# Side-chain changes in a nanobody designed against a RelE/ParE family toxin

The target is a RelE/ParE family toxin from a type II toxin-antitoxin system of Inhella sp., and the sequence used may be only one domain of the protein. The binding site is mostly helical, with one strand at its edge, and mixes hydrophobic and charged side chains.

Target sequence: MSSAQGGFQVSYTRQAQDDLLRLYDFLLARARHSEDLARAQEVIDQLREHVERRLSQTPHLYRHPLGNPHLRELVVAAPGAGYVALYDITDSRKVTVIAVRHQLEDDYL

Starting nanobody: QVQLQESGGGLVQAGGSLRLSCAASGNTFRILLMGWYRQAPGKEREFVASILIFGFTDYADSVKGRFTISRDNAKNTVYLQMNSLKPEDTAVYYCAVLLGFRSRSLDDADYWGQGTQVTVSS

Structure prediction before any mutation:
């Protein structure tokens, strides 16, 4: 799957990949019908697509977390859910997603 | 339960290509990691490539740039495209899957295929 269309290549750390699996597992644990299983995969696929589209094009647009000038957050609003991706602009052509969480979680792991 | 059916092995000349397939049946939404190991005669089984349900891949250094792993979630099938094959790639190739989040390593895979022979002649 393509991870870049604009000026930046987007990659994920091992921790960020684990975060996506954890979020997916959380959705699966709440699934009650077969449609919920397919929706869980769609939610994570759409989250990843949104993150990669926005960060490949305009990664400087989003603000730093307090106390670390190298880290930034992208808020992804979705119907019924919100997510936050923590990332770093690694160089002029690369963005690295470091962690992902549900908006209601207190912090990254 | 998950069952695995491998296909696509065979005999090919060095420099050639093969595409391995592994179809999974069963609870496909619980299959988070799929991939391939290989075992040559007299050697220990070694990791080749893996792919997460969301498309993140890993490769052994010996195959990077020559092999490509991909996954079709609608067909519950993982593929290994093997290009620029070398005699050293000769082995039985095993499909493996991991359910859940116990590990990021296919060393601990929950299910293994029966294997498909790949033979690369010089």
């Amino acid at each position: 799957m393509s991870s870049a269309q604009g000026g930046f290549q987007v990659s994920y750390t091992r921790q960020a990949q684990d975060d996506l699996l954890r979020l997916y597992d959380f959705l699966l644990a709440r699934a009650r019908h077969s449609e919920d299983l397919a929706r869980a995969q769609e939610v994570i696929d759409q989250l990843r697509e949104h993150v990669e589209r926005r960060l490949s094009q305009t990664p400087h647009l989003y603000r730093h977390p307090l106390g670390n000038p190298h880290l930034r957050e992208l808020v992804v609003a979705a119907p019924g859910a919100g997510y936050v991706a923590l990332y770093d602009i690694t160089d002029s052509r690369k963005v690295t997603v470091i962690a992902v969480r549900h908006q209601l979680e207190d912090d990254y792991l | 339960q998950v069952q695995l059916q491998e296909s696509g092995g065979g005999l090919v000349q060095a420099g050639g290509s093969l595409r391995l397939s592994c179809a999974a049946s069963g609870n496909t939404f619980r299959i988070l990691l799929m991939g391939w190991y290989r075992q040559a005669p007299g050697k220990e089984r070694e990791f080749v490539a893996s792919i997460l349900i969301f498309g993140f891949t890993d490769y052994a250094d010996s195959v990077k740039g020559r092999f490509t792993i991909s996954r079709d979630n609608a067909k519950n099938t993982v593929y290994l495209q093997m290009n620029s094959l070398k005699p050293e790639d000769t082995a039985v190739y095993y499909c493996a899957v991991l359910l859940g989040f116990r590990s990021r390593s296919l060393d601990d895979a929950d299910y293994w295929g029966q294997g498909t022979q790949v033979t690369v002649s010089s």

All structures and outcomes described here come from a predictive model and may not match real binding. Residues are numbered sequentially along each chain, not by an antibody scheme. Every change is made in the nanobody, and each candidate is compared with the parent sequence, the best design up to that point.

## p.Phe56Ile

Phe56 in CDR2 rests against the target's Tyr12, Gln17, Leu20 and Arg48. With isoleucine there, computed binding goes down sharply. The model cannot place the candidate reliably, and a short, branched side chain probably covers too little of the surface that the flat ring spans.

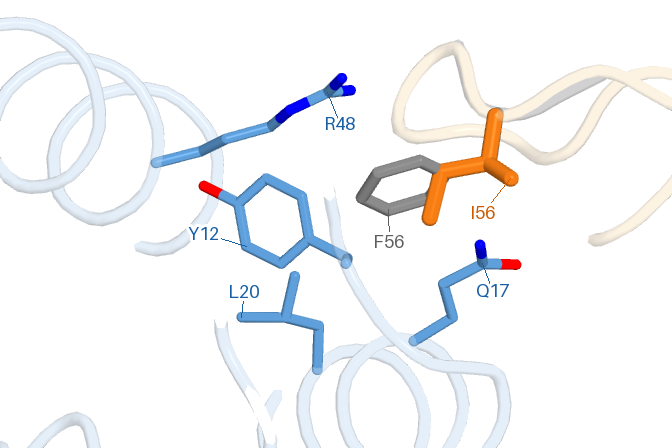
The p.Phe56Ile change overlaid on the parent's pose, with the old side chain in gray, the new one in orange and target Tyr12, Gln17, Leu20 and Arg48 in blue. Each close-up shows one of several predicted models, with close polar atoms joined by dashes; the description keeps to bonds found in a majority of the models.

## p.Leu32Arg + p.Leu52Phe

Leu32 in CDR1 touches target Leu21 and Tyr24, and Leu52 in CDR2 also meets Leu21. The candidate is predicted to bind worse, and its position on the toxin is uncertain. Either added charge or added bulk could disturb this hydrophobic patch.

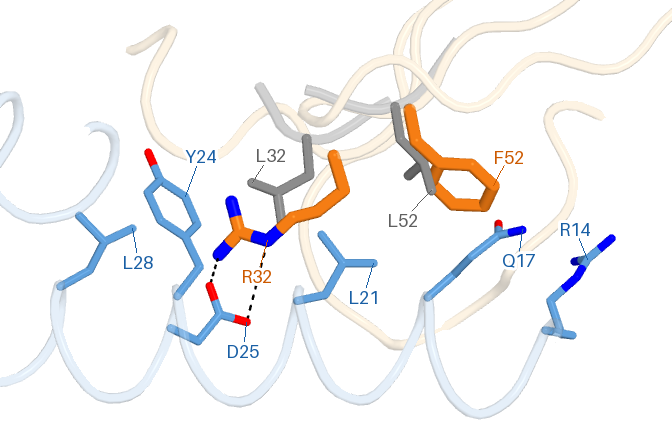
The p.Leu32Arg + p.Leu52Phe changes with target Arg14, Gln17, Leu21, Tyr24, Asp25 and Leu28.

## p.Phe56Met

Methionine replaces the CDR2 ring that lies on target Tyr12, Gln17, Leu20 and Arg48. The modelled interaction gets weaker, though the loss is smaller than with isoleucine. No dependable arrangement emerges. Methionine is long and hydrophobic but may be a poor substitute for a rigid aromatic face.

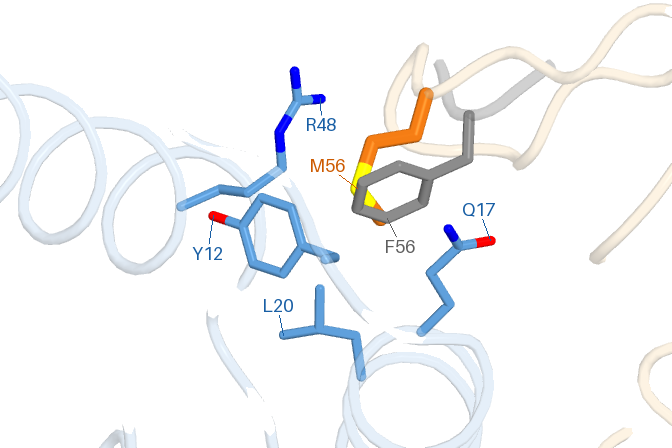
The p.Phe56Met change near target Tyr12, Gln17, Leu20 and Arg48.

## p.Ile53Gln

Ile53 in CDR2 contacts the target's Tyr24 and Gln41. The predicted effect of glutamine is strongly negative, and the complex is left poorly defined. A polar amide likely makes a worse neighbor for the tyrosine ring than a compact hydrocarbon does.

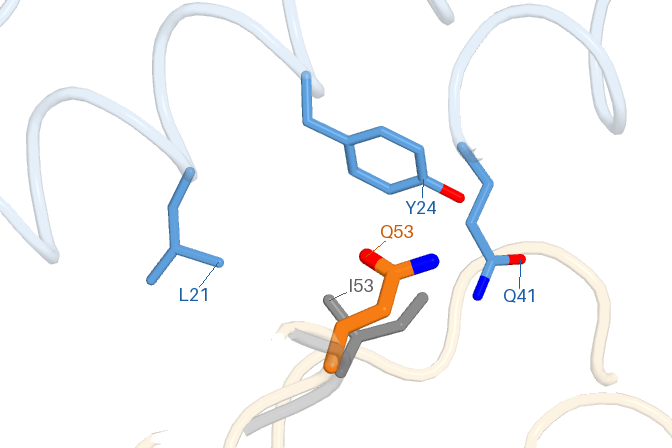
The p.Ile53Gln change overlaid on the parent's pose, with target Leu21, Tyr24 and Gln41.

## p.Leu52Phe

This candidate changes only Leu52, which sits against target Leu21. It ranks lower and has no trustworthy placement. Phenylalanine is therefore unfavorable even without Arg32, possibly because the space beside the target's leucine is too tight for a ring.

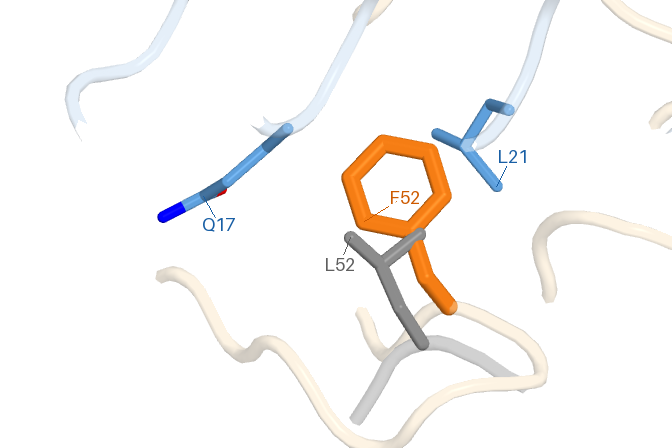
The p.Leu52Phe change beside target Gln17 and Leu21.

## p.Leu32His

Histidine replaces the CDR1 leucine that lies against target Leu21 and Tyr24. Computed binding is essentially unchanged. His32 keeps both contacts and adds a hydrogen bond to target Asp25, whose benefit may be offset by the cost of partly burying a polar ring. The parent sequence keeps Leu32.

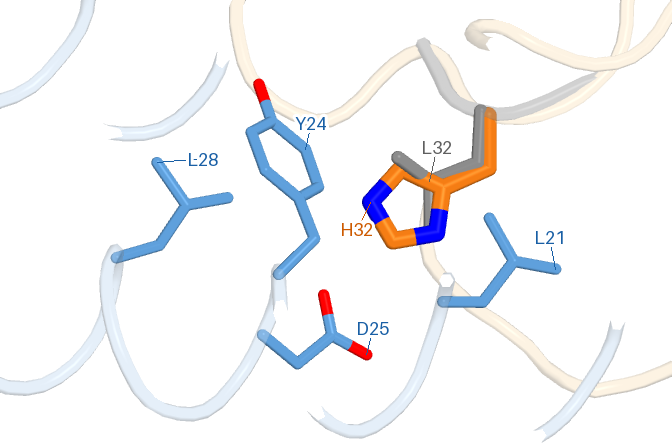
The p.Leu32His change with target Leu21, Tyr24, Asp25 and Leu28.

## p.Ile53Trp

Tryptophan takes the place of Ile53, next to target Tyr24 and Gln41. The candidate is predicted to bind worse, and the model does not settle on an orientation. Together with the glutamine result, this suggests that the position is sensitive to shape as well as polarity.

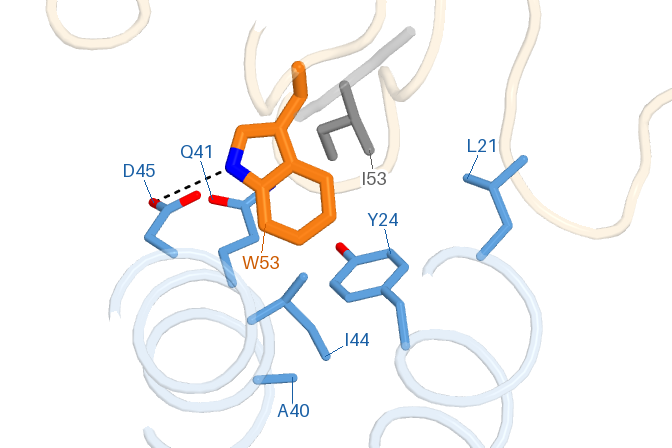
The p.Ile53Trp change among target Leu21, Tyr24, Ala40, Gln41, Ile44 and Asp45.

## p.Leu32Phe + p.Arg104Asn

Leu32 touches target Leu21 and Tyr24. Arg104 in CDR3 forms a salt bridge with target Asp18 and a hydrogen bond with Gln17, while lying near the similarly charged Arg14. The modelled interaction gets weaker with the two changes, and the new contacts cannot be read reliably. Asparagine cannot form the salt bridge, but the larger side chain at position 32 may also contribute.

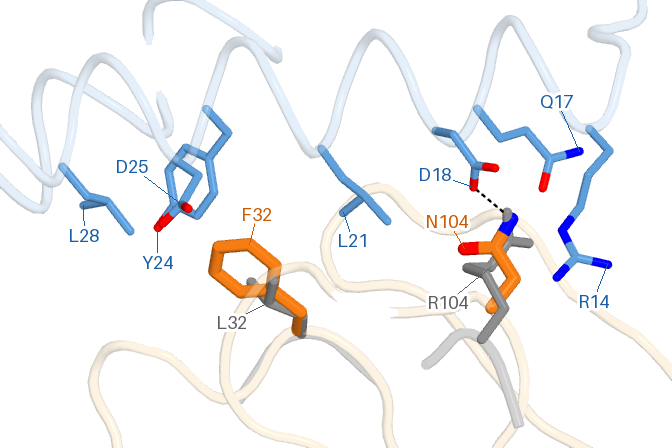
The p.Leu32Phe + p.Arg104Asn changes with target Arg14, Gln17, Asp18, Leu21, Tyr24, Asp25 and Leu28.

## p.Phe29Tyr + p.Phe54Gln

Phe29 in CDR1 touches target Leu37 and has a backbone hydrogen bond to Tyr24. Phe54 in CDR2 nestles among target Leu20, Leu21, Tyr24 and Ile44, with a backbone hydrogen bond to Arg48. Computed binding goes down steeply, and no credible complex results. Losing the ring from that hydrophobic cluster is a plausible cause, although neither change is tested alone.

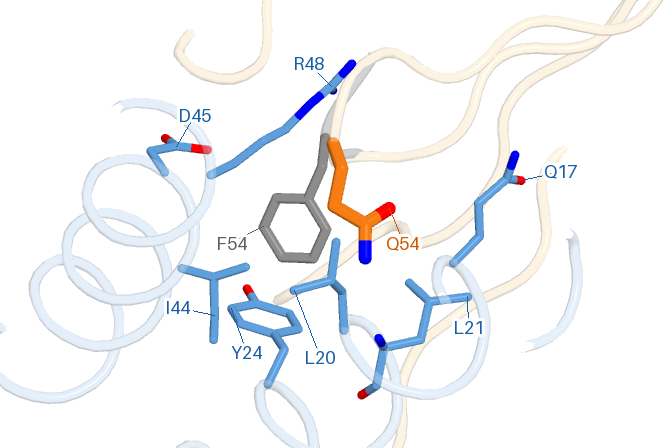
The p.Phe54Gln change overlaid on the parent's pose, with target Leu20, Leu21, Tyr24, Ile44 and Arg48.

## p.Arg30Lys + p.Gly55Tyr

Arg30 in CDR1 has no consistent contact with the toxin, and Gly55 in CDR2 only grazes target Arg48. The candidate ranks higher and becomes the parent sequence. Lys30 forms a salt bridge with target Asp25 and leans on Leu28, while Tyr55 brushes Gln41, Asp45 and Arg48. The nanobody's Asn73 also reaches target Gln41. Both changes may widen the interface, but this candidate cannot separate their effects.

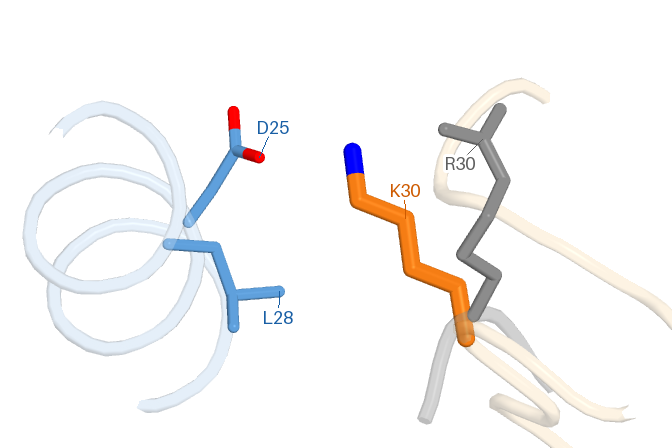
The p.Arg30Lys change near target Asp25 and Leu28.

## p.Phe54Trp

Here the ring lodged among target Leu20, Leu21, Tyr24 and Ile44 is enlarged. The predicted effect is negative, and the docking becomes uncertain. Tryptophan preserves aromatic character, so the likely problem is that the bulkier indole does not fit the space phenylalanine occupies.

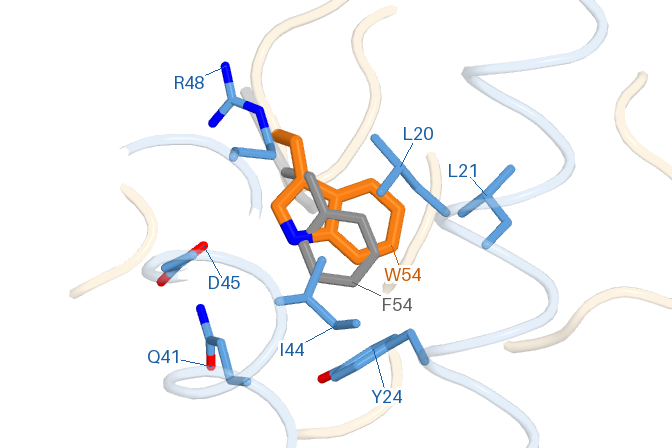
The p.Phe54Trp change amid target Leu20, Leu21, Tyr24, Ile44 and Arg48.

## p.Arg104Asn

In the current parent sequence, Arg104 bonds to target Gln17 and Asp18 and also rests on Arg14 and Leu21. With asparagine as the only change, the modelled interaction gets weaker. Asn104 retains just a marginal contact with target Arg14. The arginine's reach and its pairing with Asp18 appear to outweigh any repulsion between the neighboring positive charges.

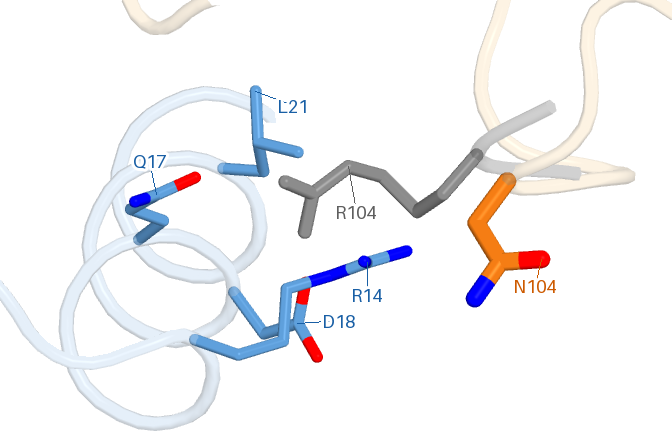
The p.Arg104Asn change facing target Arg14, Gln17, Asp18 and Leu21.

## p.Phe56Ser + p.Arg104Lys

Phe56 covers target Tyr12, Gln17, Leu20 and Arg48, and Arg104 engages Gln17 and Asp18. This candidate is predicted to bind much worse, with no well-supported placement. Serine removes the ring, which fits the earlier losses at position 56. Lysine keeps the charge but has fewer hydrogen-bond donors, and its share of the loss is unknown.

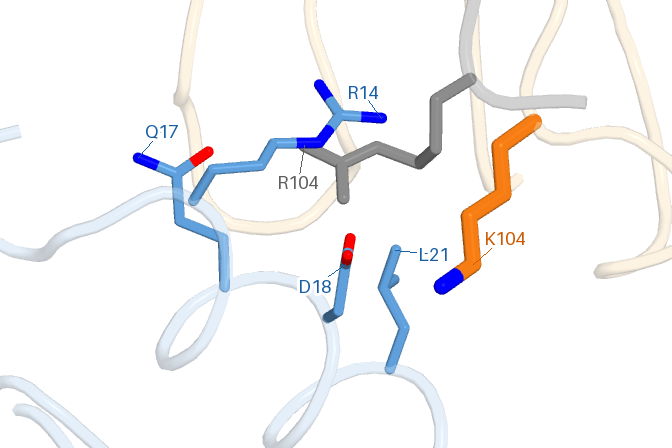
The p.Arg104Lys change with target Arg14, Gln17, Asp18 and Leu21.

## p.Tyr55Gly

Tyr55, in light contact with target Gln41, Asp45 and Arg48, returns to glycine while Lys30 stays. Computed binding goes down. Gly55 only skims Arg48, and the comparison shows that the tyrosine contributes in the model. Such faint contacts do not fully explain why; replacing glycine may also restrain the loop.

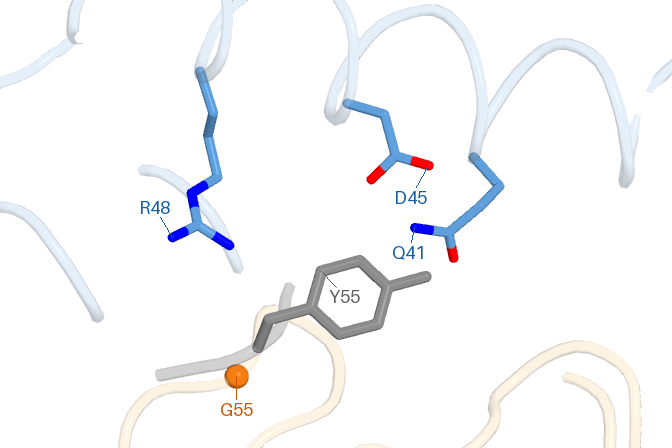
The p.Tyr55Gly change near target Gln41, Asp45 and Arg48.

## p.Phe56Trp

Tryptophan replaces the phenylalanine that spans target Tyr12, Gln17, Leu20 and Arg48. The predicted effect is positive, and the change is carried forward. Trp56 lies on Tyr12, Gln17 and Leu20, while the nanobody's Phe54 now packs against Arg48.

Phe101 in CDR3, which starts out against target Leu21 and Asp25, gains a backbone hydrogen bond to Asp25. The nanobody's Leu32 loses its contact with target Leu21, and Asn73 parts from Gln41. A broad aromatic face seems to suit position 56, consistent with the losses for isoleucine and methionine.

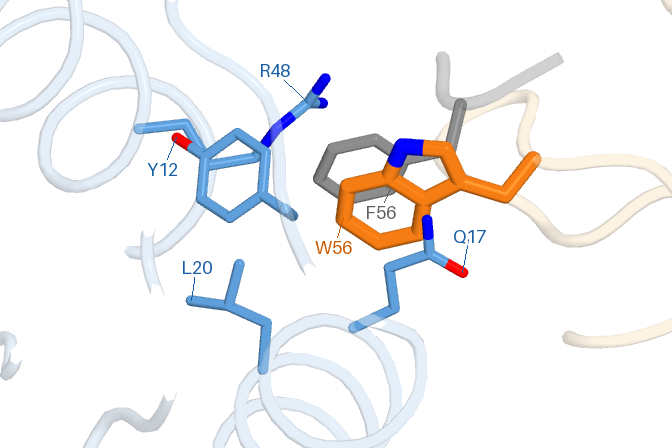
The p.Phe56Trp change against target Tyr12, Gln17, Leu20 and Arg48.

## p.Ile53Met + p.Gly100Tyr

Ile53 now rests on target Tyr24, and Gly100 in CDR3 is only just in touch with Asp25. The candidate ranks far lower, and the model finds no convincing arrangement. Methionine gives up isoleucine's branched shape, and tyrosine may crowd a spot that had no side chain. Either could be responsible.

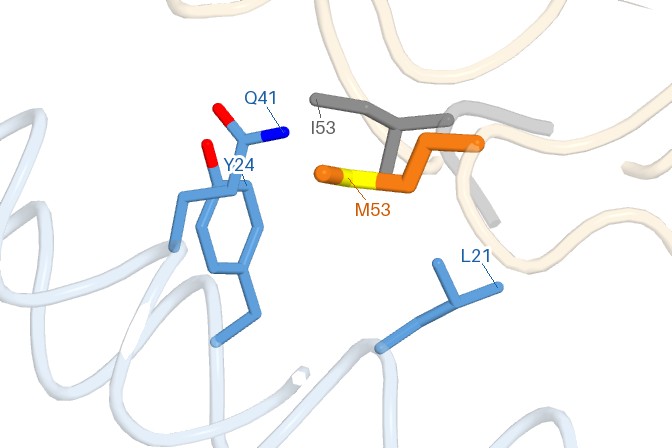
The p.Ile53Met change beside target Leu21, Tyr24 and Gln41.

## p.Leu52Val

Leu52, which touches target Leu21, is shortened to valine. The modelled interaction gets stronger, making this candidate the parent sequence. Val52 still meets Leu21, and the nanobody's Asp58 recovers the salt bridge to target Arg14 that it had in the starting design. A smaller side chain may let CDR2 sit more comfortably, which would also account for the loss with phenylalanine.

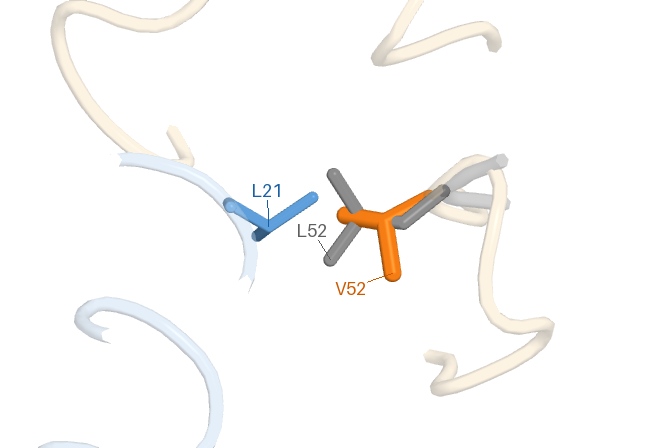
The p.Leu52Val change next to target Leu21.

## p.Val52Phe + p.Ile53Phe

Val52 and Ile53 contact target Leu21 and Tyr24, respectively. With phenylalanine at both positions, computed binding goes down by a wide margin. Both contacts persist, Phe53 also reaches target Gln41, and the nanobody's Trp56 picks up Leu21, so the contacts alone do not explain the loss. Crowding within CDR2 is plausible, given the earlier results for large rings at each position.

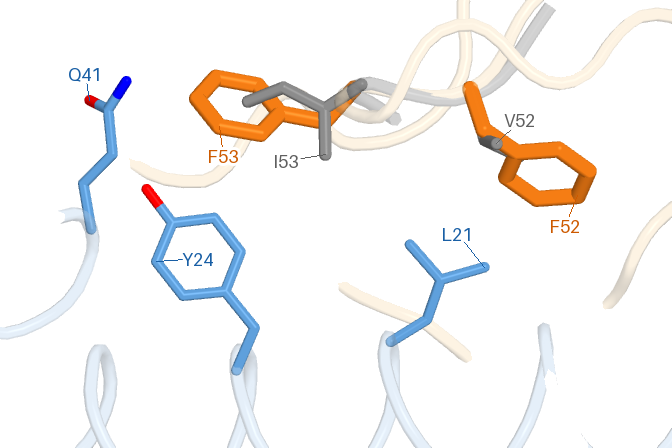
The p.Val52Phe + p.Ile53Phe changes with target Leu21, Tyr24 and Gln41.

## The resulting design and what the target favors

The best design overall carries p.Arg30Lys + p.Leu52Val + p.Gly55Tyr + p.Phe56Trp. It is predicted to bind far better than the starting nanobody, and its interface is modelled with confidence.

Final nanobody: QVQLQESGGGLVQAGGSLRLSCAASGNTFKILLMGWYRQAPGKEREFVASIVIFYWTDYADSVKGRFTISRDNAKNTVYLQMNSLKPEDTAVYYCAVLLGFRSRSLDDADYWGQGTQVTVSS

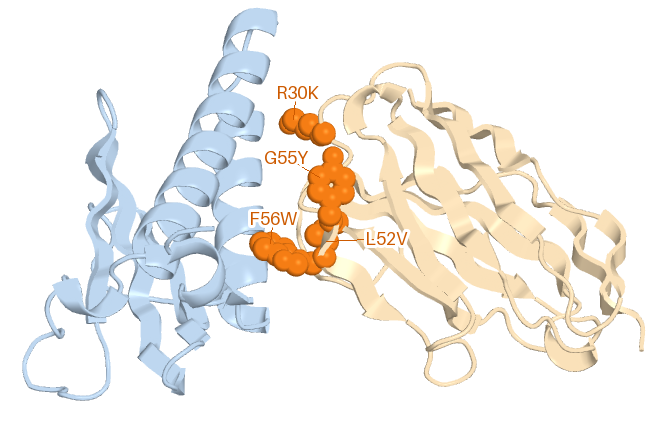
The whole final complex, with the target in pale blue, the nanobody in pale orange and side chains that differ from the start as orange spheres.

The predictions favor a hydrophobic CDR2 with closely matched side-chain sizes. Position 52 does best with a small valine against target Leu21, and position 53 with isoleucine against Tyr24. Position 54 favors phenylalanine among target Leu20, Leu21, Tyr24, Ile44 and Arg48, while position 56 favors the larger tryptophan over Tyr12, Gln17 and Leu20. Tyrosine is preferred to glycine at 55, although neither it nor Lys30 makes a firm contact in the final model.

Around this core, the nanobody's Phe29 rests on target Leu37, and Leu32 on Tyr24, Asp25 and Leu28; histidine at 32 was tolerated without gain. The nanobody's Phe101 covers target Asp18, Leu21, Arg22 and Asp25. Complementary charges complete the modelled interface, with the nanobody's Arg104 paired to target Asp18 and its Asp58 to target Arg14.

The predictions argue against large rings at 52 or 53, glutamine at 53, tryptophan at 54, non-aromatic side chains at 56 and a short, neutral residue at 104.